The chemical problem at this site is to cover a broad nonpolar surface, built from strands and helices, while also satisfying an exposed strand edge and the charged residues around the rim. The target is a condensation domain-containing protein from Methylotuvimicrobium buryatense, and the binder is a 78-residue minibinder. All structures and outcomes described here are predictions from modelling, and none has been checked by experiment.

Target sequence: MAPSRNASIPLSYAQQRLWFLDQLEPDNPFYNIPVALRLTGRLDLAALTQSFAAIVNRHEILRTVFETGSDGVAVQTVRPNLAVEMEHIDLTGLEPGQDAAWQALCRQEAAKPFDLRNGPLIRARLLRLRDSAEQQDAVLLLTMHHIVR

Starting binder sequence: DRYLFFVFNFDIIFPFRDGDGKIHYIHVEVLAGRADDDADADDEEWPRSFGEFIRRLFRDFFVEYLRARLLRAAKDDQ

The predicted pose of the binder on its target:
Amino acid sequence: MAPSRNASIPLSYAQQRLWFLDQLEPDNPFYNIPVALRLTGRLDLAALTQSFAAIVNRHEILRTVFETGSDGVAVQTVRPNLAVEMEHIDLTGLEPGQDAAWQALCRQEAAKPFDLRNGPLIRARLLRLRDSAEQQDAVLLLTMHHIVR
Amino acid sequence: DRYLFFVFNFDIIFPFRDGDGKIHYIHVEVLAGRADDDADADDEEWPRSFGEFIRRLFRDFFVEYLRARLLRAAKDDQ
């Protein structure tokens, strides 16, 4: 039986501060880091999905969860099999110039709280705006919690 | 509004040559924003190291995208 790579470890000082604030106000999105990228060109959606899975696999902090142990000491643990899927949202039915609809989705995503106890600490959404054979137009939303440092 | 998108000021074009020699590209425009523009100035090391983490994460993401796309193109060529 091989040793677990998921041993609990203490939080850094910066992580302890963010963990405390999350427990004080668990639904506060103030510590979300929303990133939006407009992608235009010939997109390979399977490659985008594979790329997201690869970065979640490579960066253990994105699969890390937080809890307070029975001794009152906060710890973090990497979850080796935490699935994080890229959500695809089909907005190709929107008329050109109806930017308010997908912009509202961007704001909703940015404001969605993270569950630091259960994870994951990153979300990905792909808003498909145009999808022709030679030209695609999409918005990639990547939202992280500040605690991922 | 209290939710702001952080904007990274870069455009990236990812050229990719398929098996037929046709060049494709993706133009990336950063629309990202932060919920608070007045980041905690008392933790200057934190904003700098976090910015570097974010940049590294996106570099890795697009490197993996290019790799996956090239592998799919090579597989289709065989």

At the start, the binder's second strand pairs with the target backbone at Ala36, Arg38 and Thr40, and its second helix lays aromatic and aliphatic side chains across the adjoining surface. Each design makes one mutation in the parent sequence, meaning the best sequence so far, and is compared with it.

The first design, G33L, changes a binder loop glycine that has no lasting contact with the target. The mutation is computed to be neutral, and the parent sequence stays. Leu33 finds no partner either, so the added nonpolar surface apparently goes unused, although the binder's Tyr3 picks up a hydrogen bond to the backbone of target Pro29.

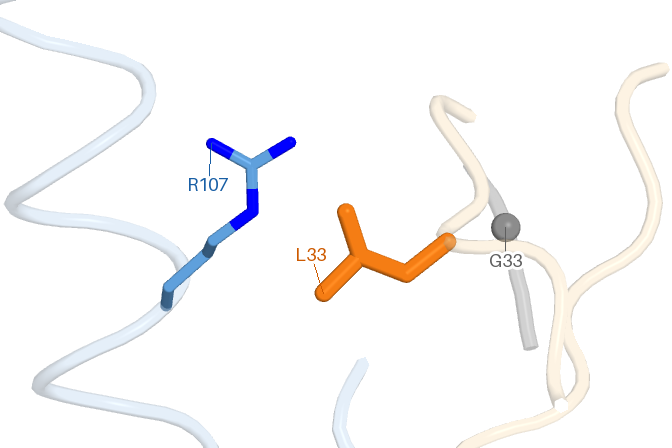
G33L near target Arg107, with the old binder laid onto the new pose, the old side chain in gray, the new one in orange and the target in blue. Only one of the repeated predictions is pictured each time, with dashes for its possible hydrogen bonds; the text follows the consensus of the predictions, so the two can differ.

F58D replaces a phenylalanine of the second helix that rests on target Val35, Leu37 and Leu142. This is computed to be unfavorable and is dropped. The design has no reliably predicted pose, so its new contacts cannot be described. Removing a large ring and offering a carboxylate to three hydrocarbon side chains probably costs both packing and the charge's hydration.

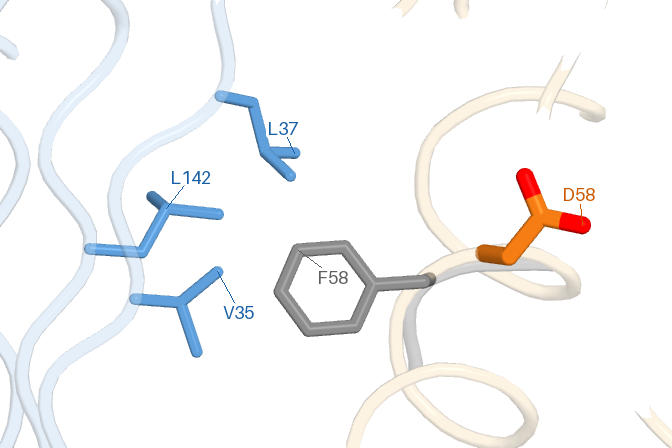
F58D with target Val35, Leu37 and Leu142.

Next door on the same helix, Leu57 lies against target Ile55, His59 and Met144. The mutation L57F is computed to be favorable, and it enters the parent sequence. Phe57 keeps Ile55 and Met144 and trades His59 for Ile122, which suggests that the larger ring reaches further into the nonpolar surface. A salt bridge also appears between binder Glu44 and target Arg17.

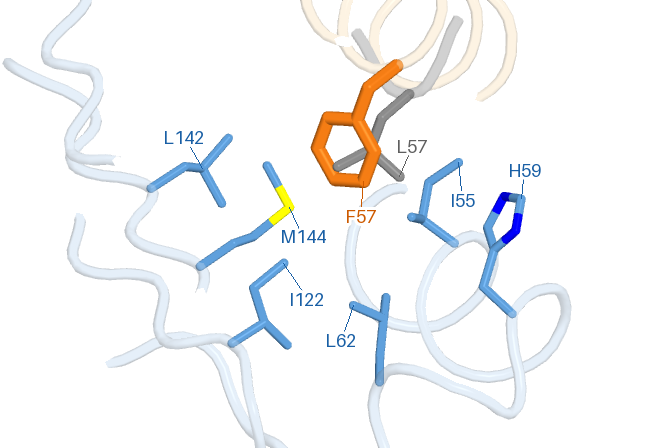
L57F among target Ile55, His59, Leu62, Ile122, Leu142 and Met144.

D60Y alters a helix aspartate that forms a salt bridge with target Arg58. The computed effect is unfavorable, so Asp60 remains. Tyr60 only grazes target Ile55 and Arg58, and the likely cost is a charge pair given up for little packing. Elsewhere, binder Arg69 gains a salt bridge to target Asp44, but binder Glu44 and Glu45 lose their contacts with target Arg17, Tyr31 and His146.

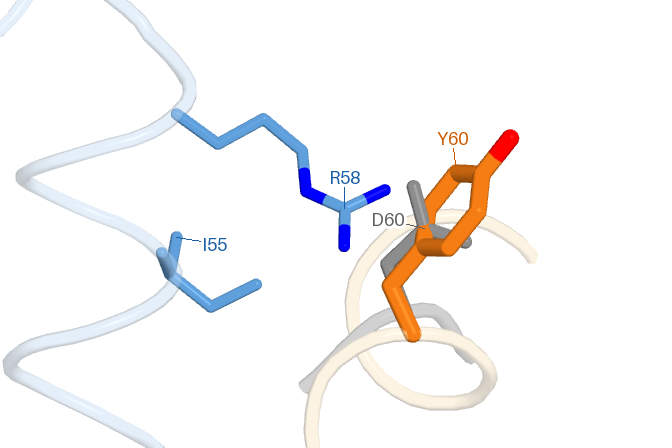
D60Y beside target Ile55 and Arg58.

Binder Phe53, also on this helix, sits against target Val148 and Arg149. Adding a hydroxyl through F53Y is computed to make little difference, and the parent sequence is kept. Tyr53 just brushes Val148, while binder Leu31 gains contact with target Leu37. The hydroxyl has no evident partner, and the position seems to accept either ring.

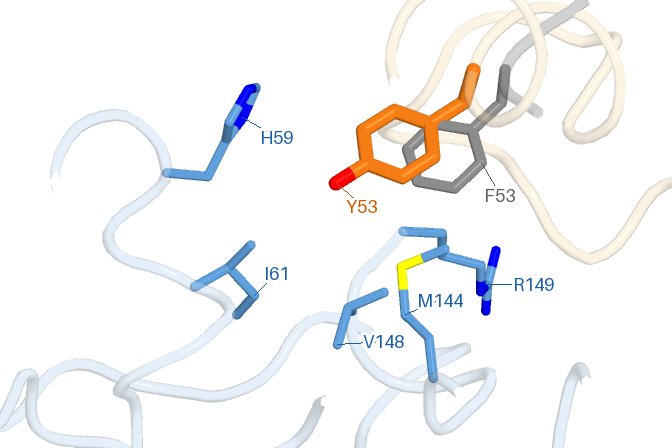
F53Y with target His59, Ile61, Met144, Val148 and Arg149.

F14M concerns a binder loop residue with no consistent target contact. The design is computed to be about level with the parent sequence and is not adopted. Met14 likewise stays off the target, so the interface presumably has little way to distinguish the two side chains.

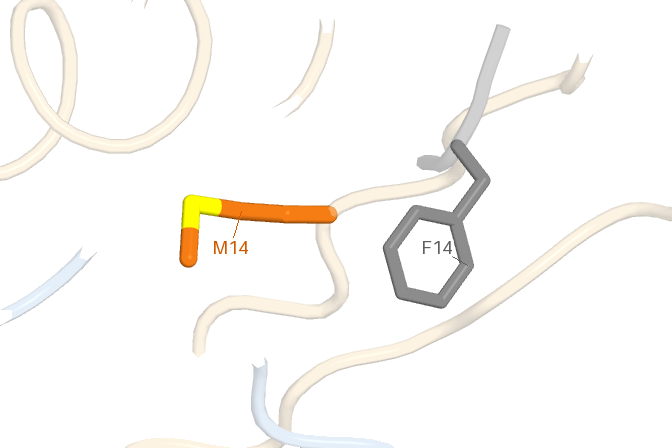
F14M, with the old binder laid onto the new pose and no target residue close enough to draw.

In the binder's second strand, Tyr25 makes only glancing contact with target Thr40, Gly41 and Arg42. Y25R is computed to be strongly favorable and joins L57F in the parent sequence. Arg25 touches the same residues just as lightly, so its own contacts do not explain the gain.

The differences lie elsewhere. Binder Arg2 now forms a salt bridge with target Asp99, and binder Tyr3 makes a backbone hydrogen bond to target Gln103 and rests on Cys106. Meanwhile, binder His24 loses its packing on target Arg42, and binder Leu31 comes away from target Arg38 and Val139. The mutation may act indirectly, by changing how the binder folds or seats its N-terminus.

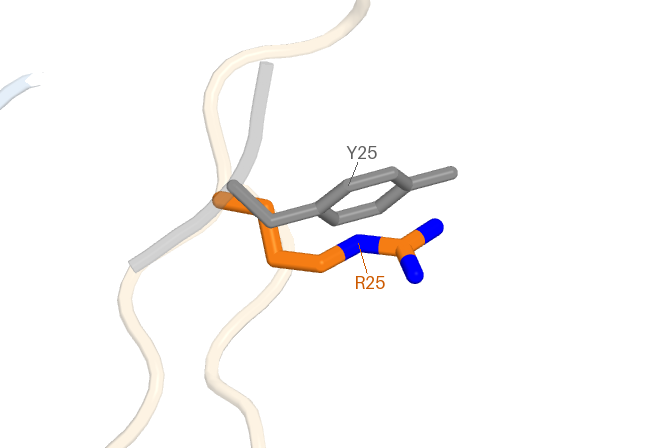
Y25R, with no target residue close enough to draw.

H24P changes the loop residue just before this strand, a histidine now only lightly in touch with target Arg42. It is computed to be strongly unfavorable and is discarded. Pro24 also skims Arg42, and binder Arg25 gains a backbone hydrogen bond to that residue, but Arg2 and Tyr3 lose their links to target Asp99, Gln103 and Cys106. Proline restricts the backbone and lacks an amide hydrogen, so it may distort the entry to the strand.

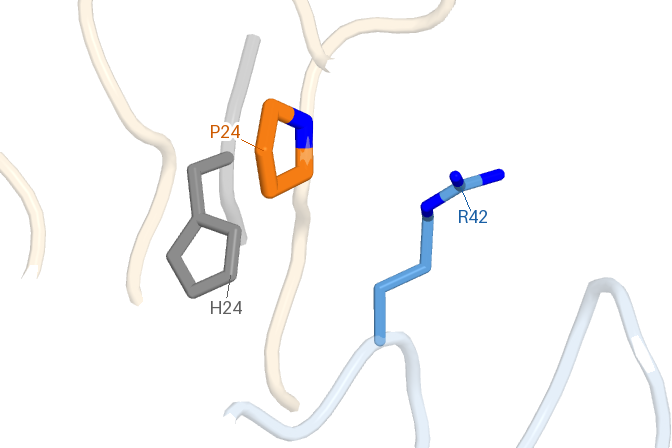
H24P next to target Arg42.

Toward the far end of the second helix, Ala68 contacts target Ala47 and Gln50. For A68V the computed result is essentially no change, and alanine is retained. Val68 meets the same two residues, suggesting room for a slightly larger side chain but nothing more for it to reach.

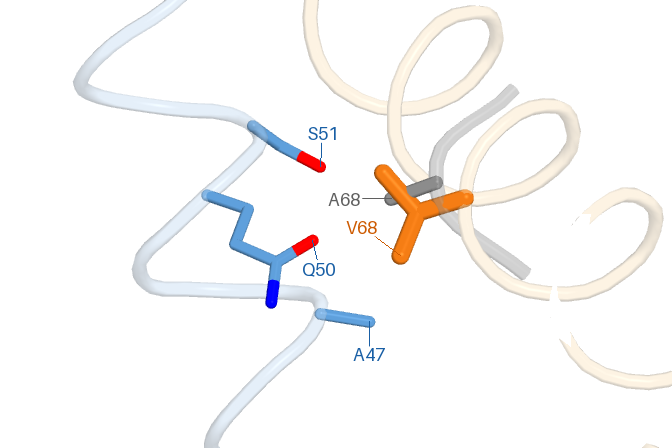
A68V with target Ala47, Gln50 and Ser51.

A32L enlarges a residue at the end of the binder's second strand that, in the parent sequence, has no stable target contact. This mutation is computed to be neutral and is left out. Leu32 makes no stable contact either, so the extra bulk seems to cover nothing on the target.

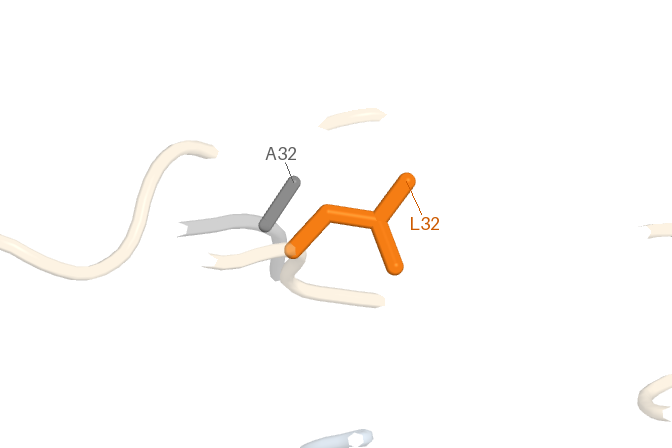
A32L, with no target residue near enough to be shown.

F62P puts proline into the second helix, where Phe62 is in marginal contact with target Leu37, Leu39 and Leu48. The design is computed to fare about as well as the parent sequence, which stays in place. Pro62 has no persistent target contact. Binder Glu45 and Ser49 gain contacts with target Arg149, and binder Phe50 with target Val35, while the N-terminus loses its bonds to target Asp99 and Gln103. Proline usually strains a helix, so the tolerance is surprising; the ring may have contributed little, or gains may offset losses.

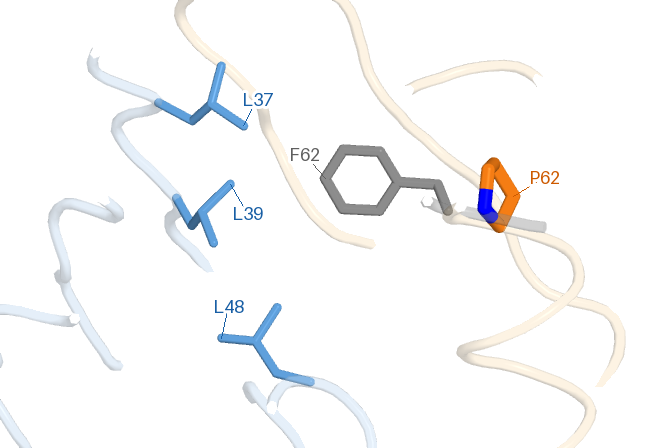
F62P near target Leu37, Leu39 and Leu48.

Val30, in the binder's paired strand, leans on target Leu37. V30M is computed to be neither favorable nor unfavorable, and it is not carried forward. The longer Met30 reaches target Val35 as well as Leu37. Binder Tyr3 shifts from target Gln103 and Cys106 to Phe30 and Asn32, and Arg2 loses its salt bridge. As with F62P, those N-terminal contacts can evidently go without a net penalty, so their loss alone is a weak explanation for any outcome.

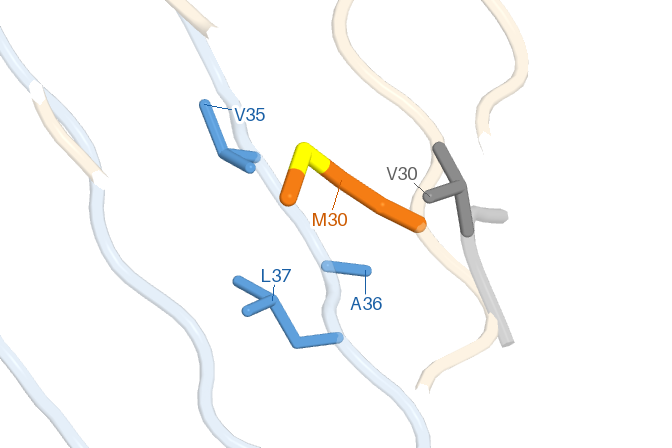
V30M against target Val35, Ala36 and Leu37.

L4M changes an N-terminal loop leucine that lies on target Ala36 and Cys106 and makes a backbone hydrogen bond to Gln103. The mutation is computed to be unfavorable, and Leu4 is kept. Met4 holds no steady contact, binder Arg2 and Tyr3 lose their bonds to target Asp99 and Gln103, and binder Phe61 comes off target Ile55. Methionine is also nonpolar, so leucine's branched, less flexible shape may be what suits this spot.

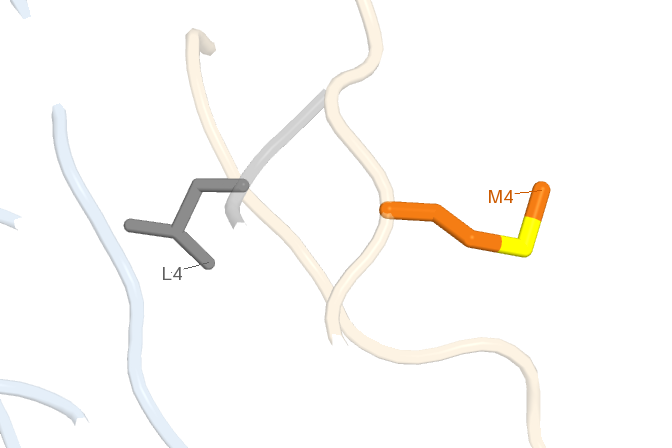
L4M, with the old binder laid onto the new pose and no target residue within drawing range.

L4R puts a charged side chain in place of that same leucine on target Ala36 and Cys106. This design too is computed to be unfavorable and is set aside. Arg4 does not settle on the target, and binder Arg2 and Tyr3 lose contacts with target Asp99, Gln103 and Arg107. Both replacements are long, flexible chains that give up the packing, which points to fit more than to charge alone.

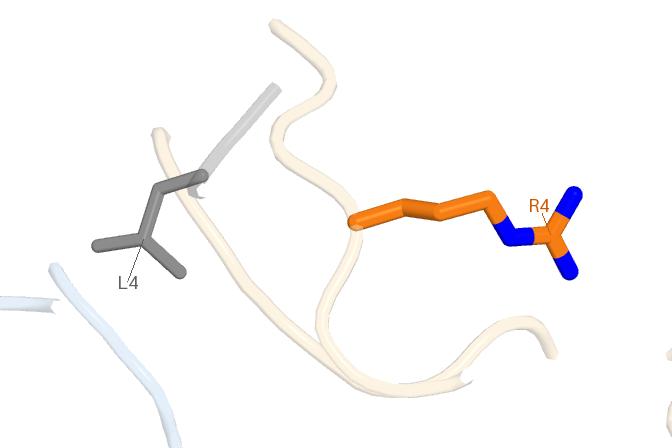
L4R, with the old binder laid onto the new pose and no target residue close enough to show.

On the second helix, Glu64 lies along target Ser51, Ala54 and Arg58 and forms a salt bridge with the arginine. E64I is computed to be strongly unfavorable, so the glutamate stays. Ile64 keeps Ser51 and Ala54 and adds Ile55, but loses Arg58, and the binder's N-terminus again moves toward target Phe30 and Asn32. Together with D60Y, this suggests that acidic partners for Arg58 are worth more than extra nonpolar surface on this side of the helix.

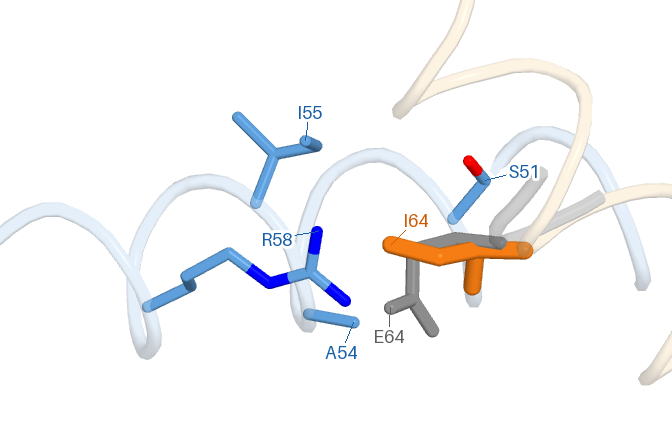
E64I with target Ser51, Ala54, Ile55 and Arg58.

F61L shrinks a helix residue that contacts target Leu48, Ser51, Phe52, Ile55 and Leu140, with a backbone hydrogen bond to Ser51. The computed outcome is about even, and the parent sequence stands. Leu61 gives up Ile55 and Leu140 but retains the rest, including the hydrogen bond. A smaller nonpolar side chain apparently covers enough of this pocket.

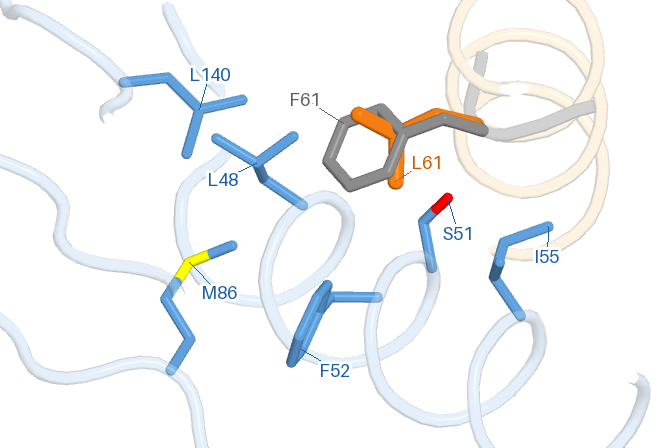
F61L among target Leu48, Ser51, Phe52, Ile55, Met86 and Leu140.

Binder Glu29 pairs backbone to backbone with target Arg38. E29M is computed to be unfavorable and is not kept. Met29 preserves the hydrogen bond and adds packing on Arg38, while binder Tyr3 moves to target Phe30 and Asn32 and Arg2 loses Asp99. The local contacts do not account for the decline. A negative charge near Arg38 may help, although Glu29 shows no salt bridge to it.

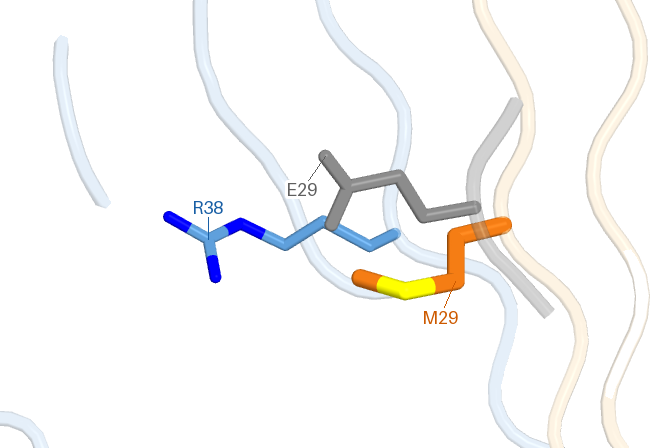
E29M beside target Arg38.

The best design overall carries L57F and Y25R. It is computed to be much more favorable than the starting binder, and its interface is predicted with confidence.

Final binder sequence: DRYLFFVFNFDIIFPFRDGDGKIHRIHVEVLAGRADDDADADDEEWPRSFGEFIRRFFRDFFVEYLRARLLRAAKDDQ

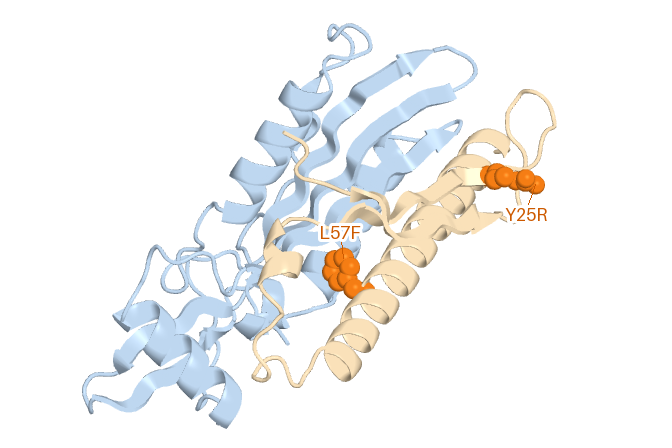
The final complex, with the target in pale blue, the binder in pale orange and the side chains that differ from the start as orange spheres.

For this target, the predictions favor a binder that combines strand pairing with a nonpolar helix face. Binder His27, Glu29 and Leu31 pair with the backbone of target Thr40, Arg38 and Ala36, while Ile26, Val28 and Val30 cover target Leu37, Leu39 and Leu43. On the helix, phenylalanine suits position 57, against target Ile55, Ile122, Leu142 and Met144, and position 58, over Val35, Leu37 and Leu142. Position 61 accepts phenylalanine or leucine, and Tyr65, which was not varied, extends the contact to target Asp44, Ala47 and Leu48.

At the rim, the predictions favor acidic residues at binder positions 60 and 64 near target Arg58, glutamate at 29, and leucine at 4 against target Ala36 and Cys106. Arginine is strongly preferred to tyrosine at 25, for reasons that appear indirect. They weigh against aspartate at 58, proline at 24, long flexible chains at 4, and trading the rim's acids for hydrophobic residues. Added bulk at 32, 33 or 68, where it reaches nothing new, brings no predicted benefit.